A tryptophan on one of the target's helices is the landmark of this site, which also includes several other hydrophobic side chains and a scattering of polar and charged ones. The target is a helix-turn-helix transcriptional regulator from Vibrio breoganii, possibly just one domain of it, and the binder is a 112-residue nanobody. All structures here are models, and computation rather than experiment decides whether a mutation strengthens binding, weakens it or leaves it alone.

Target sequence: MYVSIDTVAQQIDSSTPTIYRWIDNGTFISPIQFPGRTVRFDSNELDTYFEGLKEGRDVTELVRGIISARSSSTVDKG

Starting nanobody: EVQLVESGGGLVQAGGSLRLSCVASGIDFSDLMMAWYRQPPGNERDWVATIIGSIIGDADSVKGRFTVSRDNAKNTLYLQMNSLEPEDTATYYCWDLPNHIWGQGTLVTVSS

A model of the two together, with the target as the first chain:
Amino acid sequence: MYVSIDTVAQQIDSSTPTIYRWIDNGTFISPIQFPGRTVRFDSNELDTYFEGLKEGRDVTELVRGIISARSSSTVDKG
Amino acid sequence: EVQLVESGGGLVQAGGSLRLSCVASGIDFSDLMMAWYRQPPGNERDWVATIIGSIIGDADSVKGRFTVSRDNAKNTLYLQMNSLEPEDTATYYCWDLPNHIWGQGTLVTVSS
């Protein structure tokens, strides 16, 4: 499922400008580019990010791992 | 300039409680991504808890005993530590994740 940045901001009690600052700093995942200059977040990636956070994983490593997996994973259907 | 100042550390008996404070300046506290870490003597820094917006994660070793909260009006992050054990002895640091800023630390010593 794909969600807007406004939806993400509401879910974590934050704001759109704050999330953009975190993305720019490498501490939050970047959205996925869609045709027509639309951007969205993959809810599975958000779940991975927040689950890792709740387990004490380094947020920069979480972001790097999630972004890396976008280009190297072709088999995760499940 | 961003500055973080921890306070509230001290000597406490096992089973006791302390509340640590981290006062932040130079940032908008309403958009915090912050964490508590601790460094036991002679060891590396260990993660204690993280807060991002309304989301809190905490380490299994402190779960149920430590509570993270914040007061946005005072730009203060709190760590309420209950049921303290000698293994909780460490210097406790707050950490501003996006700006990579550490505080100076506050020492907590738990005696048996």

Residues are numbered sequentially along each chain, not by an antibody scheme. In the starting design, the tryptophan, target Trp22, is met by binder Met33 in CDR1, Ile52 in CDR2 and Pro98 in CDR3. Each candidate is made from the best design so far and compared with it.

The first candidate, Ile52Asp in CDR2, is expected to be a much weaker binder. The isoleucine packs against target Trp22, Tyr49 and Leu53, while the mutant cannot be placed on the target with confidence. A carboxylate among these side chains would probably give up water without finding a compensating charge.

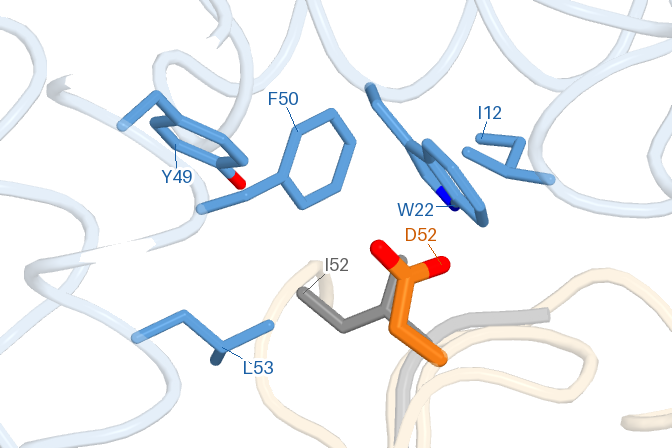
Ile52Asp overlaid on the earlier pose near target Trp22, Tyr49 and Leu53, with the old side chain gray, the new one orange and target residues blue. Here and below, any dashes link polar atoms that lie close in one sampled model; only those that persist from model to model count as bonds in the text.

With Gly57Asp, also in CDR2, predicted affinity is far lower. The glycine only grazes target Leu53 and Lys54, and the mutant has no reliable binding geometry. The nearby lysine might seem to invite an acid, but there may be no room for a side chain, or the loop may need glycine's backbone freedom.

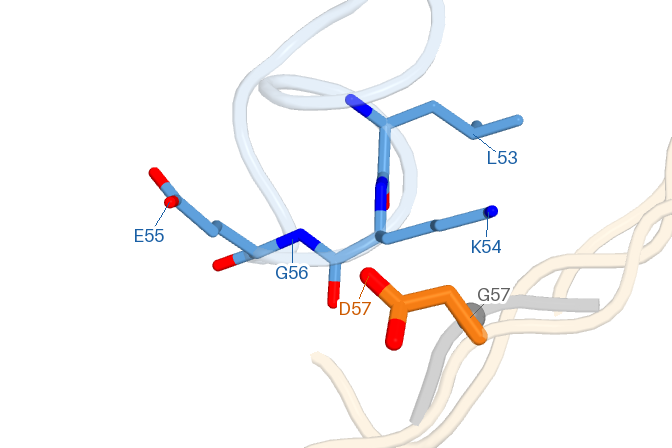
Gly57Asp overlaid on the earlier pose beside target Leu53 and Lys54.

Thr50Gly lowers predicted affinity. This CDR2 threonine rests against target Leu53, and without it the modelled complex is uncertain. Removing the side chain plausibly leaves the leucine less covered and loosens the start of the loop.

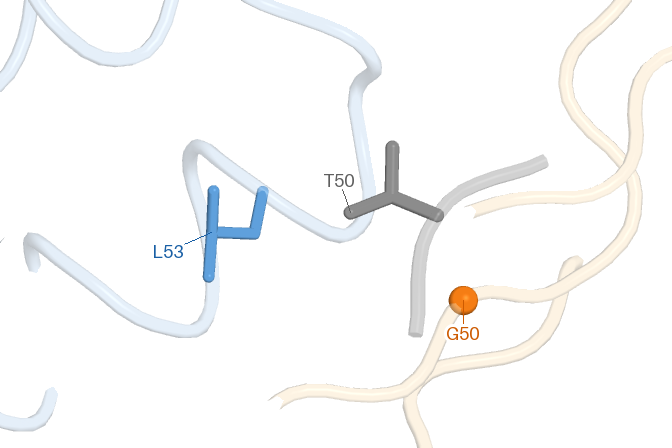
Thr50Gly next to target Leu53.

Predicted affinity is about the same for Ile55Val in CDR2. Valine packs on target Ile12 and Phe50 just as isoleucine does, and binder Trp47 in the framework picks up a contact with target Lys54. Either branched hydrophobic residue seems to serve, and the starting design remains the best so far.

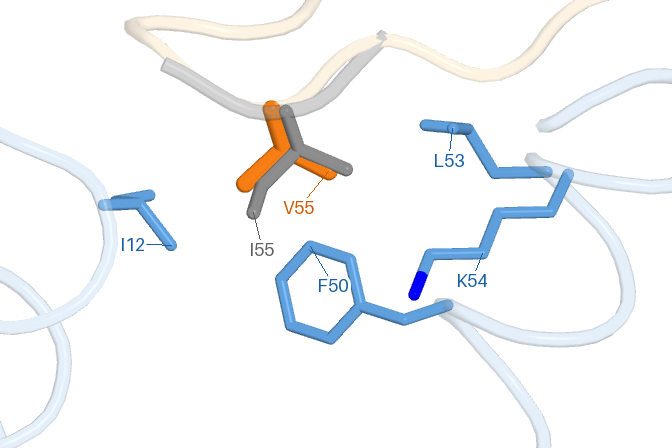
Ile55Val with target Ile12, Phe50, Leu53 and Lys54.

In CDR1, Asp31Glu is expected to bind about equally well. Aspartate packs against target Thr18, hydrogen-bonds to it and forms a salt bridge with target Arg21. Glutamate preserves all of this and adds a backbone hydrogen bond to target Trp22, without apparent benefit. The mutation is not kept.

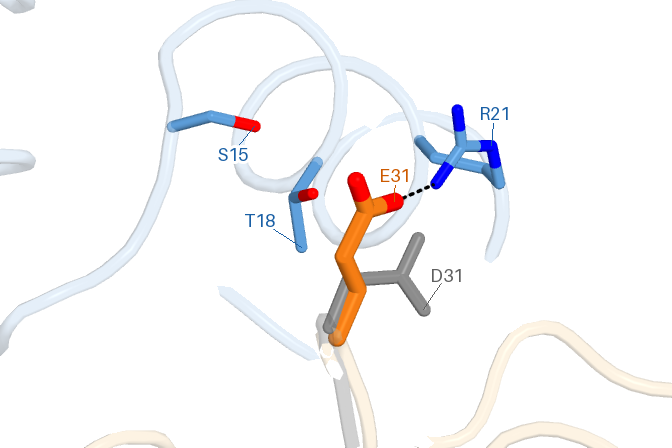
Asp31Glu facing target Thr18 and Arg21.

Next door, Leu32Thr leaves predicted affinity essentially unchanged. Both residues merely brush target Trp22, so a smaller, more polar side chain probably has little to disturb. Leucine stays.

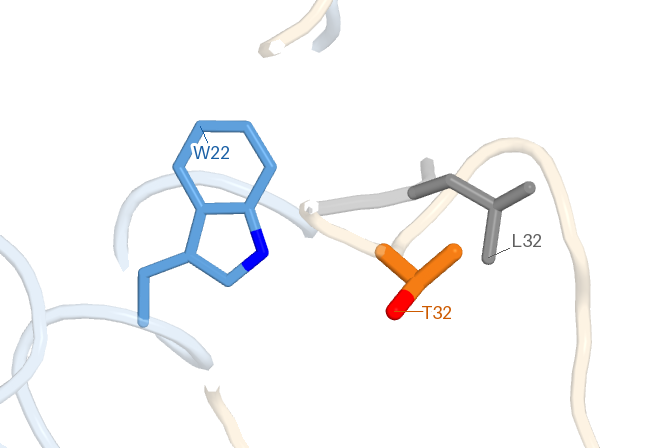
Leu32Thr near target Trp22.

The candidate with Gly53Asp in CDR2 is expected to be a weaker binder. The glycine lies lightly against target Ile12, Asp13 and Trp22, and the mutant settles into no convincing arrangement. An added carboxylate could crowd this spot or repel target Asp13.

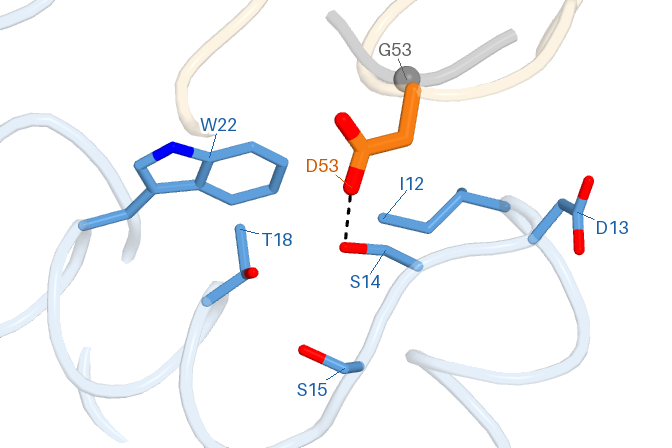
Gly53Asp among target Ile12, Asp13, Thr18 and Trp22.

Gly57Ser gives a lower predicted affinity. Where glycine skims target Leu53 and Lys54, serine leaves the docking in doubt. Since serine is small and neutral, charge alone is unlikely to explain the earlier result with aspartate, and the trouble may lie in having any side chain here.

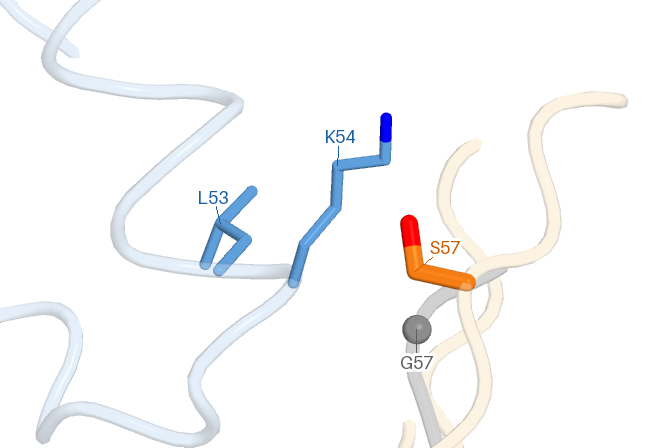
Gly57Ser alongside target Leu53 and Lys54.

Asp31Gln is expected to be a comparable binder. The salt bridge and the contacts with target Thr18 disappear. In their place, glutamine packs on and hydrogen-bonds to target Arg21, and makes a backbone hydrogen bond to target Trp22. A negative charge looks dispensable here, though the aspartate is retained.

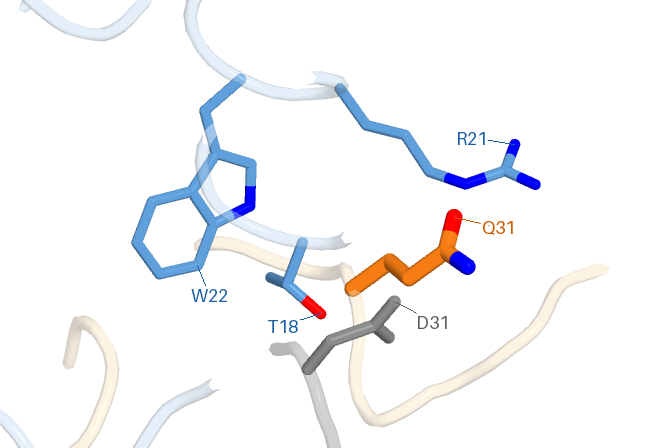
Asp31Gln with target Thr18, Arg21 and Trp22.

For Pro98Asn in CDR3, predicted affinity is higher. Proline packs on target Trp22 and makes a backbone hydrogen bond to target Asn25. Asparagine trades these for a hydrogen bond to Thr27 in a target loop, while binder Ile52 loses touch with target Tyr49. The amide may suit this polar spot better, or removing proline's ring may let CDR3 relax; the contacts alone do not settle it. This becomes the best design so far.

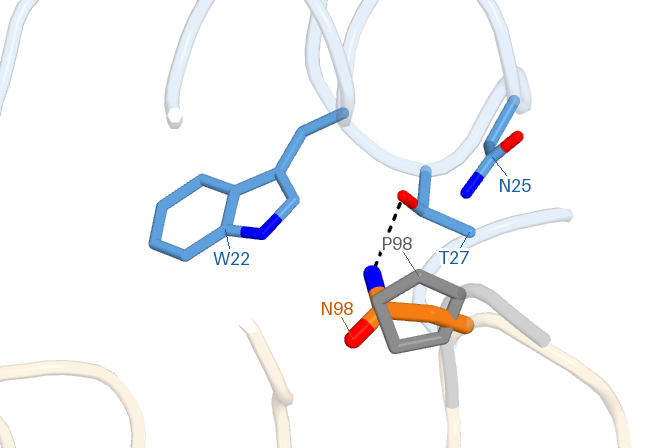
Pro98Asn near target Trp22, Asn25 and Thr27.

Added to Asn98, Ile52Val is expected to make a stronger binder. Valine packs on target Trp22 and Leu53, the same partners isoleucine has in this background, so no new contact explains the gain. Losing a methyl group while staying hydrophobic may let CDR2 sit more comfortably. The best design so far now carries Val52 and Asn98.

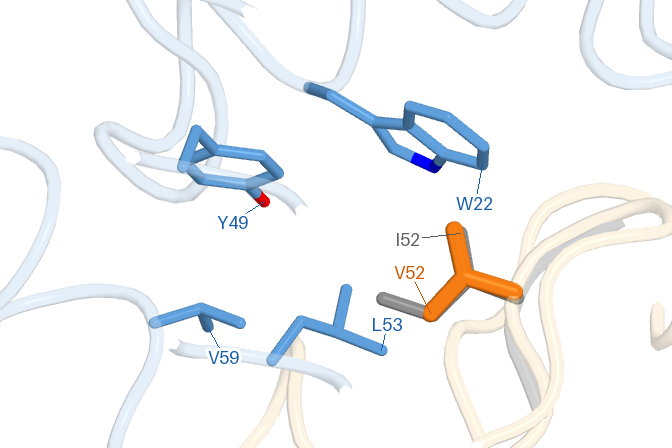
Ile52Val with target Trp22, Tyr49, Leu53 and Val59.

Tried in this new background, Gly57Ser sharply lowers predicted affinity. Glycine has only a glancing contact with target Lys54, whereas serine presses on both Leu53 and Lys54, and binder Ile55 loses its own packing on that lysine. The new contacts may reflect crowding that displaces the loop, which would fit both earlier results at this position.

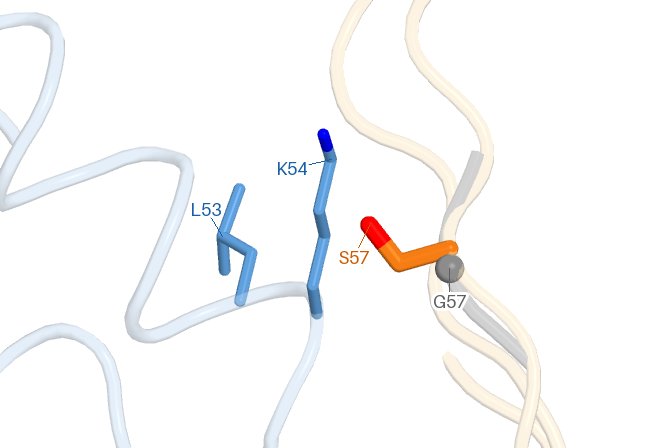
Gly57Ser beside target Leu53 and Lys54, in the design carrying Val52 and Asn98.

A much weaker binder is expected from Met33Ser in CDR1. Methionine's long, flexible side chain lies against target Trp22, Thr27 and Val59, but serine hardly reaches even the tryptophan. Binder Trp47 also loses its contact with target Lys54. The short, polar replacement probably leaves a gap in the hydrophobic core of the interface.

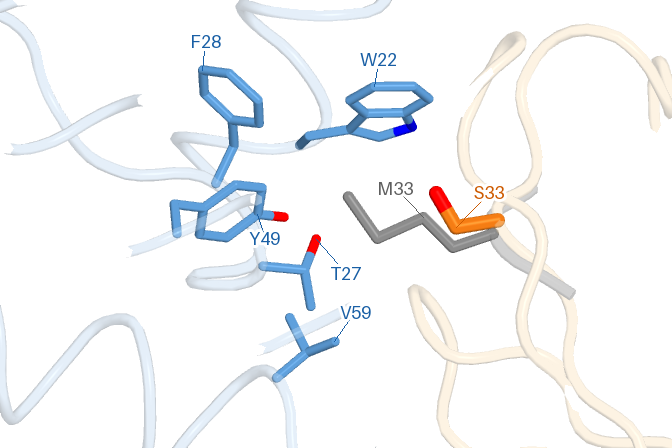
Met33Ser with target Trp22, Thr27, Phe28 and Val59.

Predicted affinity falls with Val52Leu. Leucine keeps valine's packing on target Trp22 and Leu53 and also reaches target Ile12, so touching more of the target is no guarantee of improvement. Taken with the isoleucine and aspartate results, this suggests a tight hydrophobic space best filled by a compact side chain.

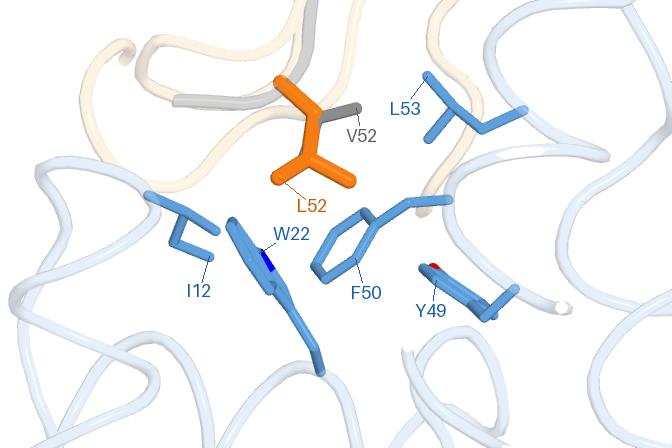
Val52Leu among target Ile12, Trp22, Tyr49 and Leu53.

Ser54Gly in CDR2 makes no real difference to predicted affinity. Serine hydrogen-bonds to the backbone of target Ile12 through both its own backbone and its hydroxyl. Glycine keeps the backbone-to-backbone bond, which suggests that the hydroxyl contributes little. Serine stays in place.

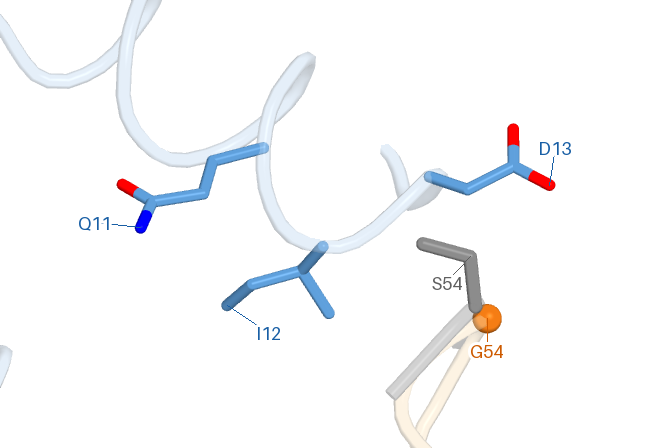
Ser54Gly beside target Gln11, Ile12 and Asp13.

At the same position, Ser54Asp is expected to be a weaker binder. The backbone bond to target Ile12 survives, and aspartate packs on Ile12 and Asp13, but this brings its charge close to the like charge of target Asp13. The hydroxyl's bond is gone, as is binder Trp47's contact with target Lys54. Because glycine manages without the hydroxyl, repulsion is the likelier cause.

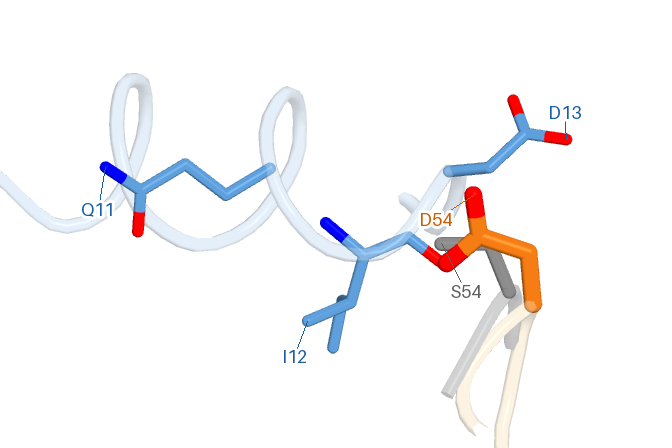
Ser54Asp next to target Gln11, Ile12 and Asp13.

When Gly53Asp is made in the design carrying Val52 and Asn98, predicted affinity is much lower. Glycine sits just within reach of target Ile12 and Asp13, and the mutant again yields no trustworthy complex. Bulk, charge and loop strain remain possible causes, and aspartate alone cannot distinguish them.

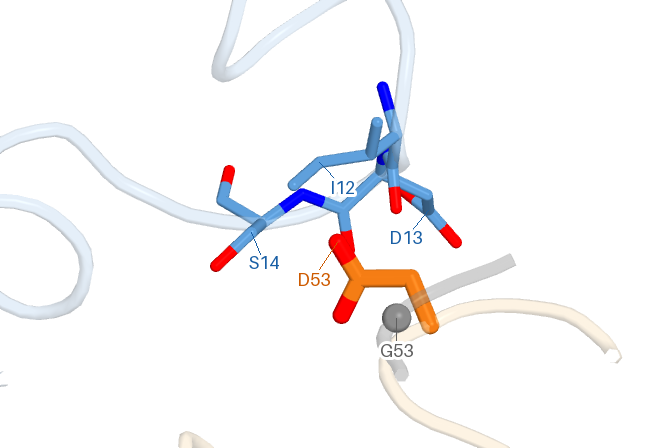
Gly53Asp overlaid on the earlier pose near target Ile12, Asp13 and Ser14.

Asp31Ile is expected to bind about as well as the best design so far. Isoleucine gives up the hydrogen bond to target Thr18 and the salt bridge with target Arg21, but packs on both residues and keeps the backbone hydrogen bond to target Trp22 that the aspartate makes by this stage. The salt bridge may be worth little once the cost of shedding water is paid. This mutation is not carried forward.

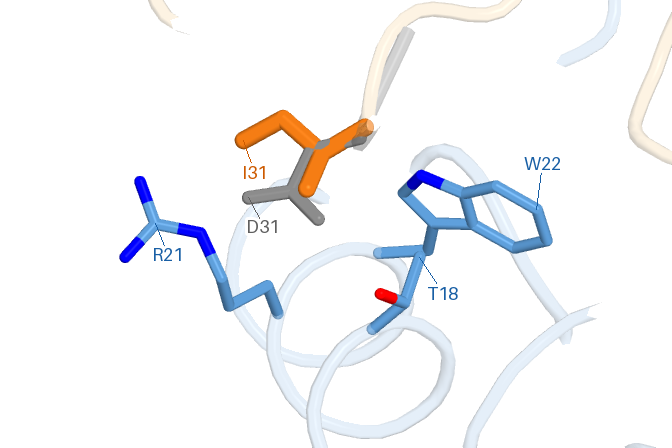
Asp31Ile facing target Thr18, Arg21 and Trp22.

The best design overall is the starting nanobody with Pro98Asn and Ile52Val. It is expected to be a much stronger binder than the start, although confidence in its modelled interface is only moderate.

Final nanobody: EVQLVESGGGLVQAGGSLRLSCVASGIDFSDLMMAWYRQPPGNERDWVATIVGSIIGDADSVKGRFTVSRDNAKNTLYLQMNSLEPEDTATYYCWDLNNHIWGQGTLVTVSS

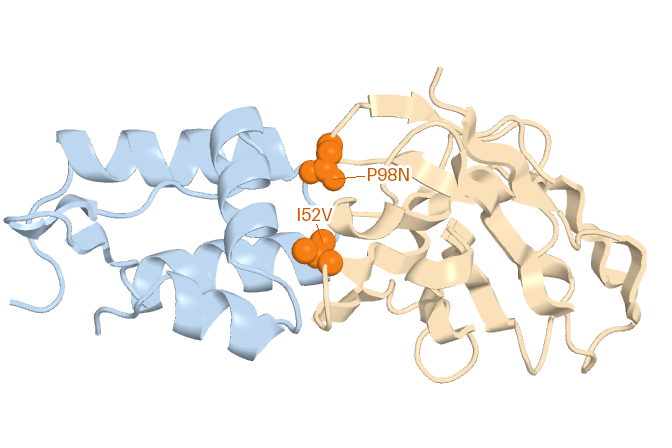
The whole final complex, with the target pale blue, the binder pale orange and the side chains of Val52 and Asn98 as orange spheres.

The predictions favor a binder that covers target Trp22 and Leu53 with hydrophobic side chains of well-matched size. At binder position 33 that means a long one such as methionine, reaching target Trp22, Thr27 and Val59. At 52 it means compact valine ahead of isoleucine or leucine. Threonine at 50 is preferred to glycine against target Leu53, and either isoleucine or valine at 55 covers target Ile12 and Phe50. At 98, asparagine hydrogen-bonded to target Thr27 is preferred to proline. Binder Trp47, against target Lys54, Glu55 and Gly56, and binder Leu97, against target Val59, complete the modelled interface, but neither is tested by mutation.

The models also favor keeping glycine at binder positions 53 and 57, however slight their contacts, and serine or glycine at 54, where the backbone pairs with target Ile12. Position 31 accepts acidic, amide and hydrophobic side chains, and 32 takes leucine or threonine. What the predictions argue against is shortening Met33 to serine, adding even a small side chain at 57, and placing aspartate in CDR2 at 52, 53, 54 or 57, where it meets hydrophobic surface, target Asp13 or, apparently, too little room.